Designing a minibinder against phosphoribosylglycinamide formyltransferase

The target was phosphoribosylglycinamide formyltransferase from Pseudomonadota, an enzyme of purine biosynthesis. The site consisted mostly of loops, with a few helical residues, and combined hydrophobic side chains, exposed backbone and several arginines.

Target sequence: MQKKRTAILISGRGSNMAALLAAAQAPDFPAEIALVISNRADAGGLAVAEAAGVPTLVLNHRDFSDRIAFDAALDAHMRIEGIEIVCLAGFMRILTPWLVQRWHNRMVNVHPSLLPSFKGLDTHARALEAGVRFHGCTVHLVRAEMDDGPIVFQAVVPVLADDTPDSLAARVLAQEHVIYPAGLALLAAGRLTVEDERAVIADAEMPDQVLISPHV

Starting minibinder, 93 residues: GFYVETNNPENAYVYPNGGYNAQFESEDDDLFFVYKEGDKIVIQYYDDDEETSKTFVFDADVDFEFEFTNDDGDYLYVKLEDGDLYVTFLEAK

A model of the two together, with the target as the first chain:
């Protein structure tokens, strides 16, 4: 089966992009990272992509007359490169509903919470303030509304007694680097379908352990 | 109800279905979010140049007023009054 050509959109350092690039080096990984696009010329992830031999493109929205024109250029560049899947990796532009619809069920994101809990920003600090015992991250298909869409993967981490936002973020980020490549692989391999706005994964095995925190 | 006013509607996204959700992007790529999450109203600001964020959280059943201005003079005003949420975003010129 031919690999699915994938674009990654970034605005910054792109540690999740780096994890996707590393996973895509495996010969049997079903996706090929064919393009990295940044809206910022100073995004640190561009150098990482170039070092990996992946083409890069900078598209500054200020070079376009409006948001629709920018999104249309983004779409056009991806289509010219034969892109089939789009991964968001710290892309800090609000996407138009038009762009999201053109890439319906072909655009994925990872969010640093157990969606639908803690949408938006500062999820680790908000999780700590809320006193949850478990936190985590979610891979989902993108929809127009913020941090919404069919859930593909979730990874759970414990919240520890002495956690700071930084220590919790690092624990969650390690799992983002695991589930994001796995989620891309499912989509690229054709194992993911959407029924009634729910992700259905062929041949998935559900976990058989429960988690309880704290231990007493 | 949910009421949104802005001097730049082309960069505003309002999602009335499923709850209160308004999103604004300034000309300098700063992001402003106002949304309901459970029994809370969450207000967030992302400074694109510094790559930092601020979060403000209010009870959705207690009246409040909130205002915020970034370094560029972009202004966000949020008021909850008798169950009605009012949001005003004014981008500096």
């Amino acid at each position: 089966m031919q690999k699915k050509r994938t674009a990654i959109l970034i605005s910054g350092r792109g540690s999740n992009m780096a994890a996707l690039l590393a996973a895509a080096q495996a010969p049997d990984f079903p996706a090929e990272i064919a393009l990295v696009i940044s809206n910022r010329a100073d995004a640190g992830g561009l150098a990482v992509a170039e070092a990996a031999g992946v083409p890069t493109l900078v598209l500054n929205h200020r070079d376009f007359s409006d948001r629709i024109a920018f999104d249309a250029a983004l779409d056009a560049h991806m289509r010219i490169e034969g892109i089939e899947i789009v991964c968001l990796a710290g892309f800090m532009r609000i996407l138009t509903p038009w762009l999201v619809q053109r890439w319906h069920n072909r655009m994925v994101n990872v969010h640093p919470s157990l969606l639908p809990s803690f949408k938006g920003l500062d999820t680790h600090a908000r999780a700590l303030e809320a006193g949850v015992r478990f936190h985590g991250c979610t891979v989902h298909l993108v929809r127009a509304e913020m941090d919404d869409g069919p859930i593909v993967f979730q990874a759970v981490v414990p919240v520890l007694a002495d956690d700071t936002p930084d220590s919790l973020a690092a624990r969650v980020l390690a799992q983002e680097h695991v589930i994001y490549p796995a989620g891309l692989a499912l989509l690229a391999a054709g194992r993911l379908t959407v029924e009634d706005e729910r992700a259905v994964i062929a041949d998935a095995e559900m976990p058989d352990q429960v988690l309880i925190s704290p231990h007493v | 109800g949910f009421y949104v006013e802005t001097n730049n509607p082309e960069n505003a996204y309002v999602y009335p279905n499923g709850g209160y959700n308004a999103q604004f992007e300034s000309e300098d790529d700063d992001l402003f979010f106002v949304y309901k999450e459970g029994d809370k109203i969450v207000i967030q600001y992302y400074d694109d140049d510094e790559e930092t964020s601020k979060t403000f959280v209010f009870d959705a059943d207690v009246d409040f007023e909130f205002e915020f201005t970034n370094d560029d003079g972009d202004y966000l005003y949020v008021k909850l009054e008798d169950g009605d949420l009012y949001v005003t975003f004014l981008e500096a010129k």

All structures and binding effects described here came from computation, not from experiment.

In the starting model, the binder laid its strands across the site. Its Leu31, Phe33 and Tyr46 covered a hydrophobic patch formed by the target's Met92, Ile94, Leu121 and Met146, while its acidic residues paired with the surrounding arginines. Each mutant was made from, and compared with, the best design so far, which I call the template.

The first mutant combined Y15I and Q44M, and computed binding went down sharply. Binder Tyr15 and Gln44 had hydrogen-bonded to the backbone of target Ala144 and Leu121, respectively. Neither new side chain could replace those bonds, a plausible cause, although the mutant could not be placed reliably on the target.

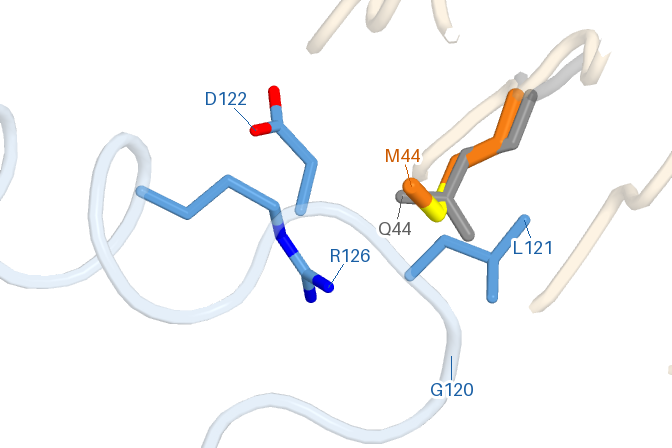
Q44M is shown with the old side chain in gray, the new one in orange, and target Gly120, Leu121, Asp122 and Arg126 in blue. Only one of the repeated predictions is pictured each time, with dashes for its possible hydrogen bonds; some don't hold up in repeat predictions, and the text doesn't count them.

E25D with E37I also sent computed binding far down. Binder Glu25 had engaged target Arg67, Arg93 and the Ile94 backbone, while Glu37 had held target Arg126 and the backbone of Phe118 and Lys119. No dependable model emerged, but aspartate has a shorter reach, and isoleucine offers neither a charge nor a polar group.

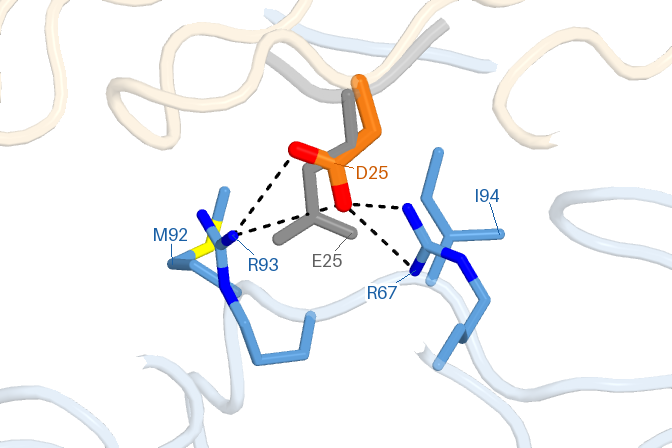
E25D is shown beside target Arg67, Met92, Arg93 and Ile94.

With E37Q and Q44Y, computed binding fell steeply. The amide at binder position 37 could not form the salt bridge to target Arg126, and tyrosine may have been too bulky beside target Leu121. With the mutant's placement uncertain, both explanations remained conjecture.

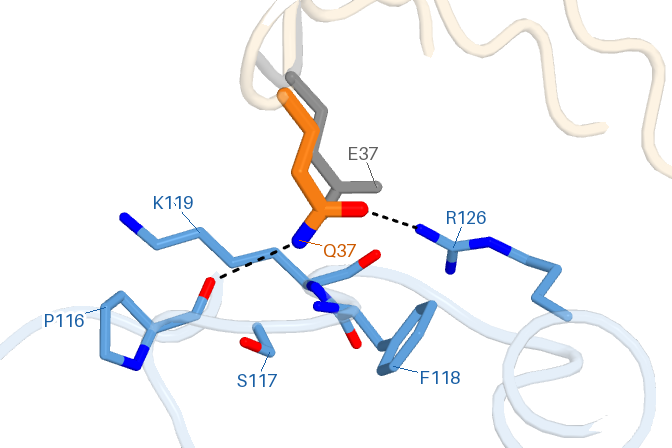
E37Q is shown with target Pro116, Ser117, Phe118, Lys119 and Arg126.

Pairing N21D with E25K brought a large drop in computed binding. Binder Asn21 had only grazed target Glu145 and Met146, whereas Glu25 had lain against target Arg67 and Arg93. Repulsion between lysine and those arginines seemed likely, though there was no trustworthy complex to inspect.

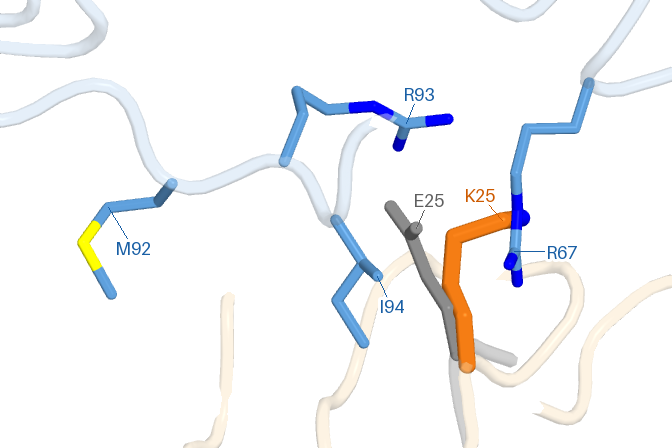
E25K is shown near target Arg67, Met92, Arg93 and Ile94.

Next came Y15R with E25D, and computed binding went down. Binder Arg15 formed a salt bridge with target Glu145, but gave up the Ala144 backbone bond and came near the positive Lys119. Binder Asp25 kept the glutamate's polar partners, while Asn11 and Tyr13 lost their hydrogen bonds to target Arg67. The new ion pair apparently did not cover these costs.

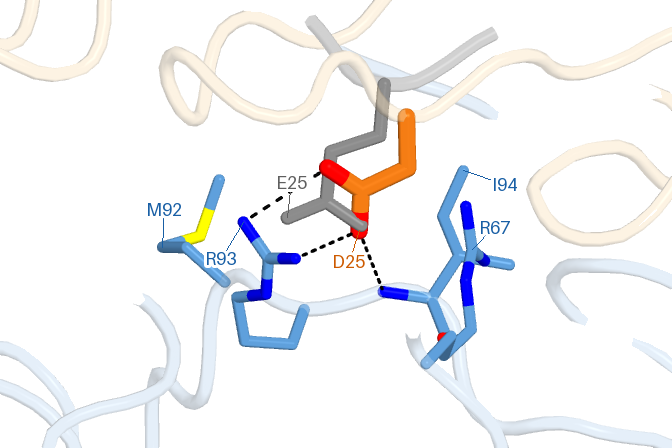
E25D is shown among target Arg67, Met92, Arg93 and Ile94.

F33L and Q44N together raised computed binding, and this mutant became the template. Binder Leu33 still touched target Leu121 but no longer Met146, and Asn44 preserved the bond to the Leu121 backbone. Binder Gln23 now met target Met146 and Tyr35 met Gly120, although Glu25 lost its bond to the target's Ile94 backbone and Leu31 left Met92. Smaller side chains may have let the sheet settle more comfortably against the loop, but neither change was tested alone.

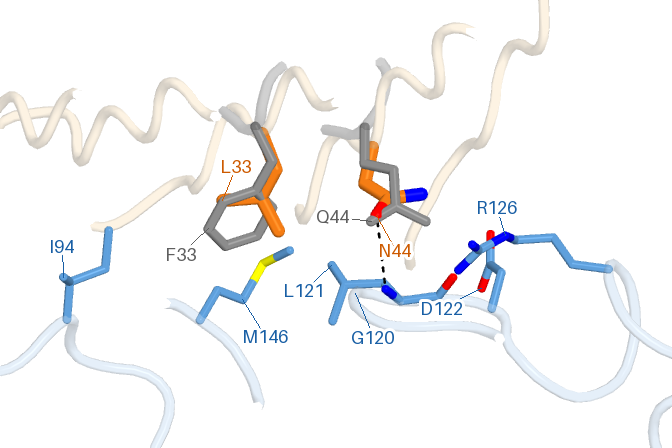
Q44N and F33L are shown with target Ile94, Gly120, Leu121, Asp122, Arg126 and Met146.

E25L, together with the reversion N44Q, drove computed binding far down. Binder Leu25 still lay against target Arg67 and Arg93, but without salt bridges. Gln44 kept the bond to target Leu121, yet binder Tyr35 lost its Gly120 contact and Glu37 its bond to the Lys119 backbone. Both a nonpolar group among the arginines and a poorer fit along the loop could have contributed.

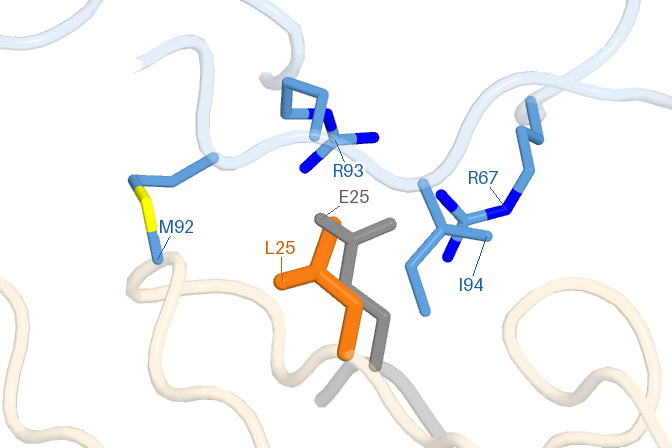
E25L is shown beside target Arg67, Met92, Arg93 and Ile94.

When Y13Q was combined with E25Q, computed binding went up, and both changes joined the template. Binder Gln25 traded its salt bridges for hydrogen bonds to target Arg67 and the backbone of Met92 and Ile94. An amide can donate as well as accept hydrogen bonds, which may have suited this exposed backbone better than a carboxylate. Binder Gln13 gave up the ring's contacts with target Thr96 and Pro97 but bonded to the Leu95 backbone. Nearby, binder Glu27 and Asp29 gained hydrogen bonds to target His61 and Asn39, respectively.

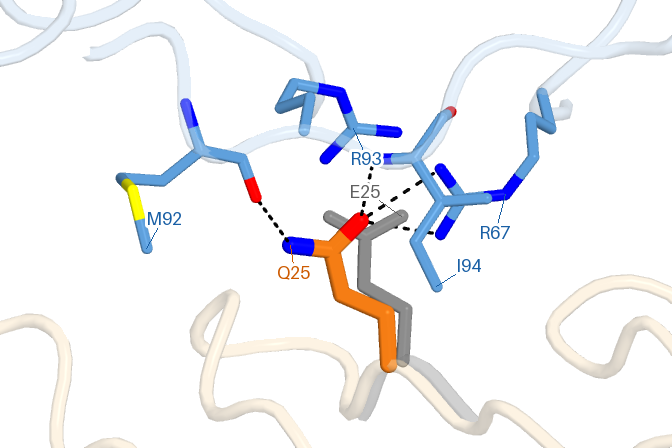
E25Q is shown with target Arg67, Met92, Arg93 and Ile94.

The mutant carrying E10D and Y35F left computed binding about level, so the template stayed. Binder Asp10 no longer sat close to the like charge of target Asp66. Phe35 lost the hydroxyl's bonds to target Arg126 and the Lys119 backbone, but its ring remained against Lys119, Gly120 and Met146. Either the hydroxyl mattered little or the two changes offset each other.

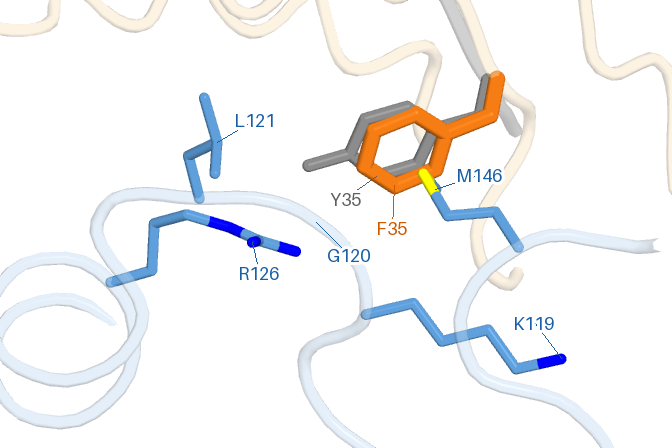
Y35F is shown with target Lys119, Gly120, Leu121, Arg126 and Met146.

After E37K and D49Q, computed binding dropped a long way. Binder Asp49 had only brushed target Arg40, but Glu37 had bound target Arg126 and the backbone of Phe118 and Lys119. Reversing its charge was the likelier cause, though the mutant's own contacts could not be established.

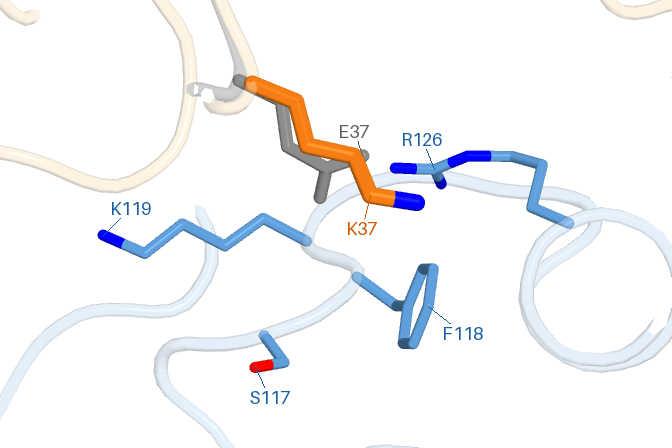
E37K is shown superimposed on the template's pose, with target Ser117, Phe118, Lys119 and Arg126.

Y15K with Y46V lowered computed binding greatly. Binder Lys15 touched target Glu145 but lost Ala144 and its backbone bond, while Val46 reached target Leu121 but not Met92. The salt bridge from binder Glu51 to target Arg40 also disappeared. Each tyrosine had spanned neighbouring parts of the site, and losing that coverage probably hurt.

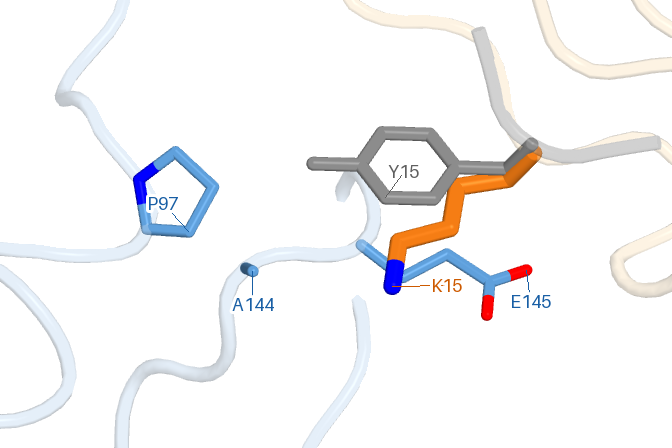
Y15K is shown beside target Pro97, Ala144 and Glu145.

The reversion Q13Y, made with Y35F, produced essentially no change in computed binding and was not kept. Binder Tyr13 exchanged the bond to the target's Leu95 backbone for contact with Arg67, Thr96 and Pro97, and Phe35 behaved as before. Position 13 thus seemed to accept either residue, which suggested, without isolating it, that E25Q had mattered more in the earlier gain.

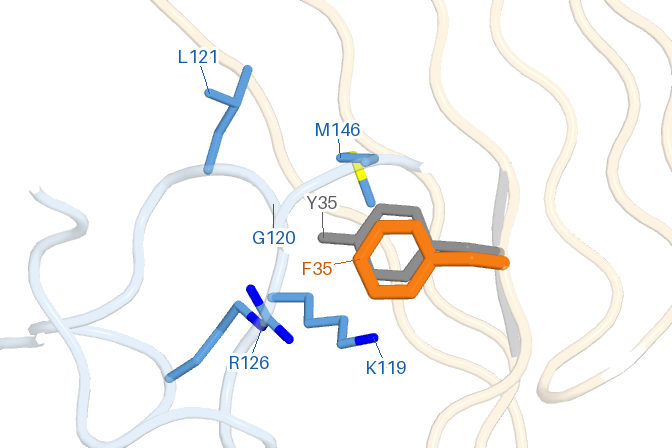
Y35F is shown near target Lys119, Gly120, Leu121, Arg126 and Met146.

F24Y and D29F took computed binding down. Binder position 24 hardly reached target Ile94 with either ring. Phe29 rested on target His61 and Arg93, but lacked the aspartate's hydrogen bonds to Asn39 and His61 and its salt bridge to Arg93. Contacts around target Arg67 also shifted. Packing alone seemed a poor substitute in this polar corner.

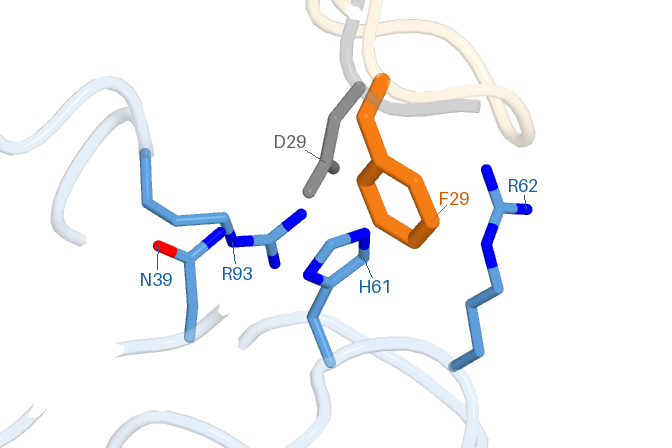
D29F is shown with target Asn39, His61, Arg62 and Arg93.

With Y35F and F58Y, computed binding held roughly steady, and the template was retained. Binder position 58 made no lasting contact with the target before or after, and Phe35 again lay against target Lys119, Gly120 and Met146. This was the clearest sign that the Tyr35 hydroxyl was dispensable.

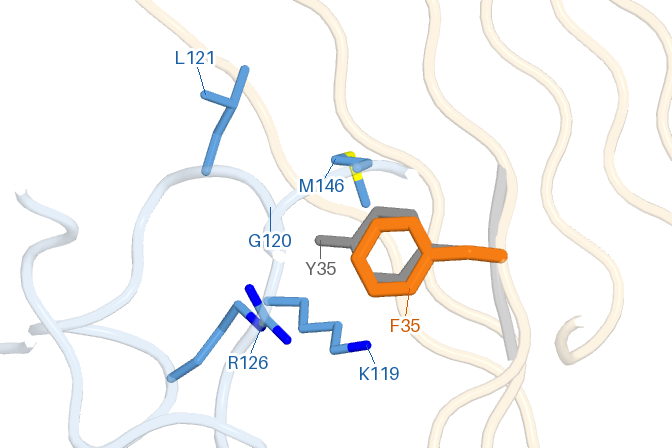
Y35F is shown among target Lys119, Gly120, Leu121, Arg126 and Met146.

Combining E27D with N44W caused a steep fall in computed binding. Binder Asp27 kept its backbone bond to target His61 but let go of Arg62. Trp44 touched target Leu121 without bonding to its backbone, and binder Leu33, Tyr35 and Thr55 lost packing against target Leu121, Gly120 and Asp122, respectively. The large indole may have wedged the sheet away from this loop.

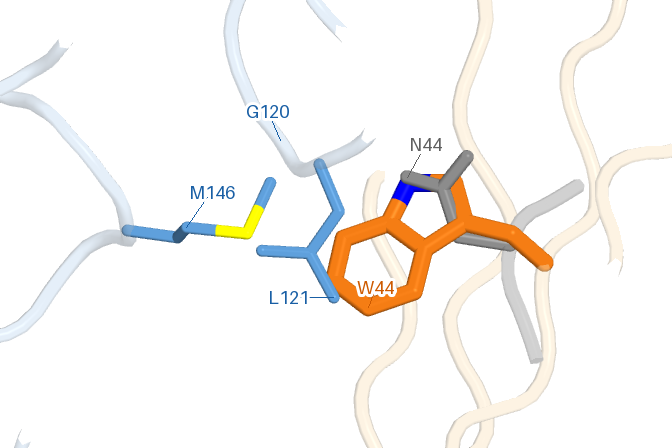
N44W is shown beside target Gly120, Leu121 and Met146.

For D29Y with Y35D, computed binding went down heavily. Binder Tyr29, like phenylalanine before it, lay on target His61 and Arg93 without the aspartate's polar bonds. Asp35 retained only target Met146, losing Lys119, Gly120 and Arg126. Since phenylalanine had been tolerated at position 35, removing the ring probably added to the damage.

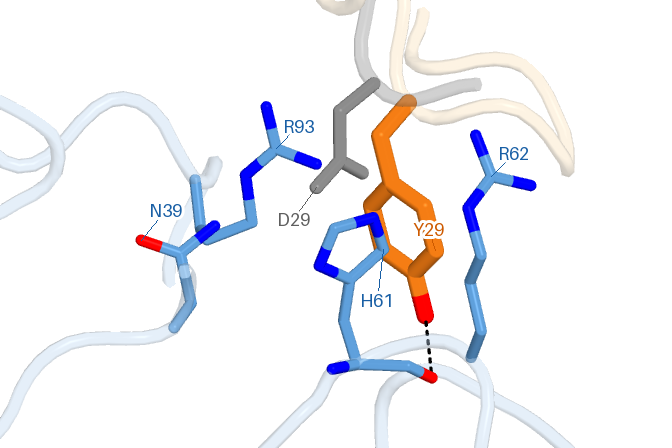
D29Y is shown near target Asn39, His61, Arg62 and Arg93.

Q25R and L31A cut computed binding severely. No reliable arrangement of the complex was found. Arginine would presumably have disrupted the hydrogen bonds of binder Gln25 and put a positive charge beside target Arg67 and Arg93, while alanine would have covered less of target Ile94.

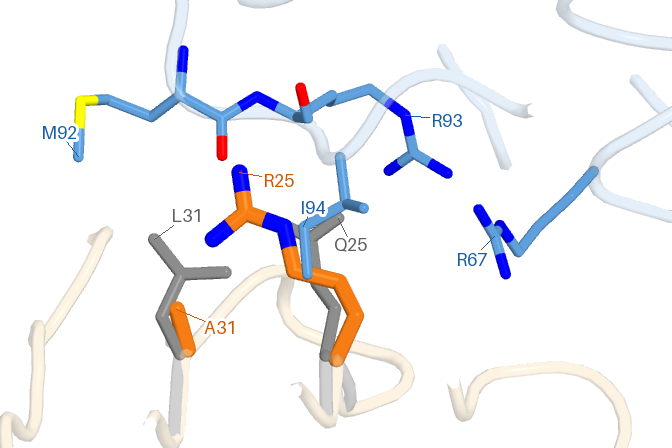
Q25R and L31A are shown with target Arg67, Met92, Arg93 and Ile94.

The best design overall carried Y13Q, E25Q, F33L and Q44N. Its computed binding was far above that of the start, and its interface was predicted with confidence.

Final sequence: GFYVETNNPENAQVYPNGGYNAQFQSEDDDLFLVYKEGDKIVINYYDDDEETSKTFVFDADVDFEFEFTNDDGDYLYVKLEDGDLYVTFLEAK

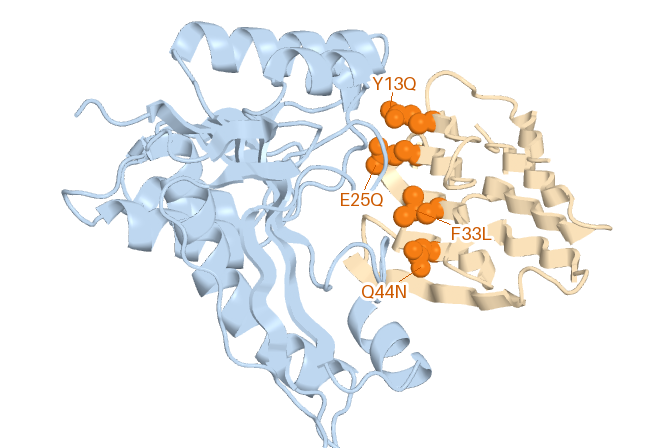
The whole final complex is shown with the target in pale blue, the binder in pale orange, and the side chains that differ from the start as orange spheres.

Because changes always came in pairs, the preferences of single positions remained inferences. The predictions favored a hydrophobic centre, with binder Leu31, Leu33 and Tyr46 over target Ile94, Leu121 and Met92, flanked by side chains that bonded to exposed target backbone. These were glutamine at binder position 25 for Met92 and Ile94, a compact asparagine at 44 for Leu121, and tyrosine at 15 for Ala144. Acidic residues were favored at binder positions 29 and 37, facing target Arg93 and Arg126, with others at the rim meeting Arg40 and Arg62. Binder position 35 accepted tyrosine or phenylalanine, and 13 glutamine or tyrosine.

The predictions argued against positive charge at binder positions 15, 25 and 37, a shortened or nonpolar side chain at 25, aromatic bulk at 29 or 44, and small replacements at 31, 35 or 46. Above all, they favored side chains of the right length to hydrogen-bond to the target's loops while the hydrophobic patch stayed covered.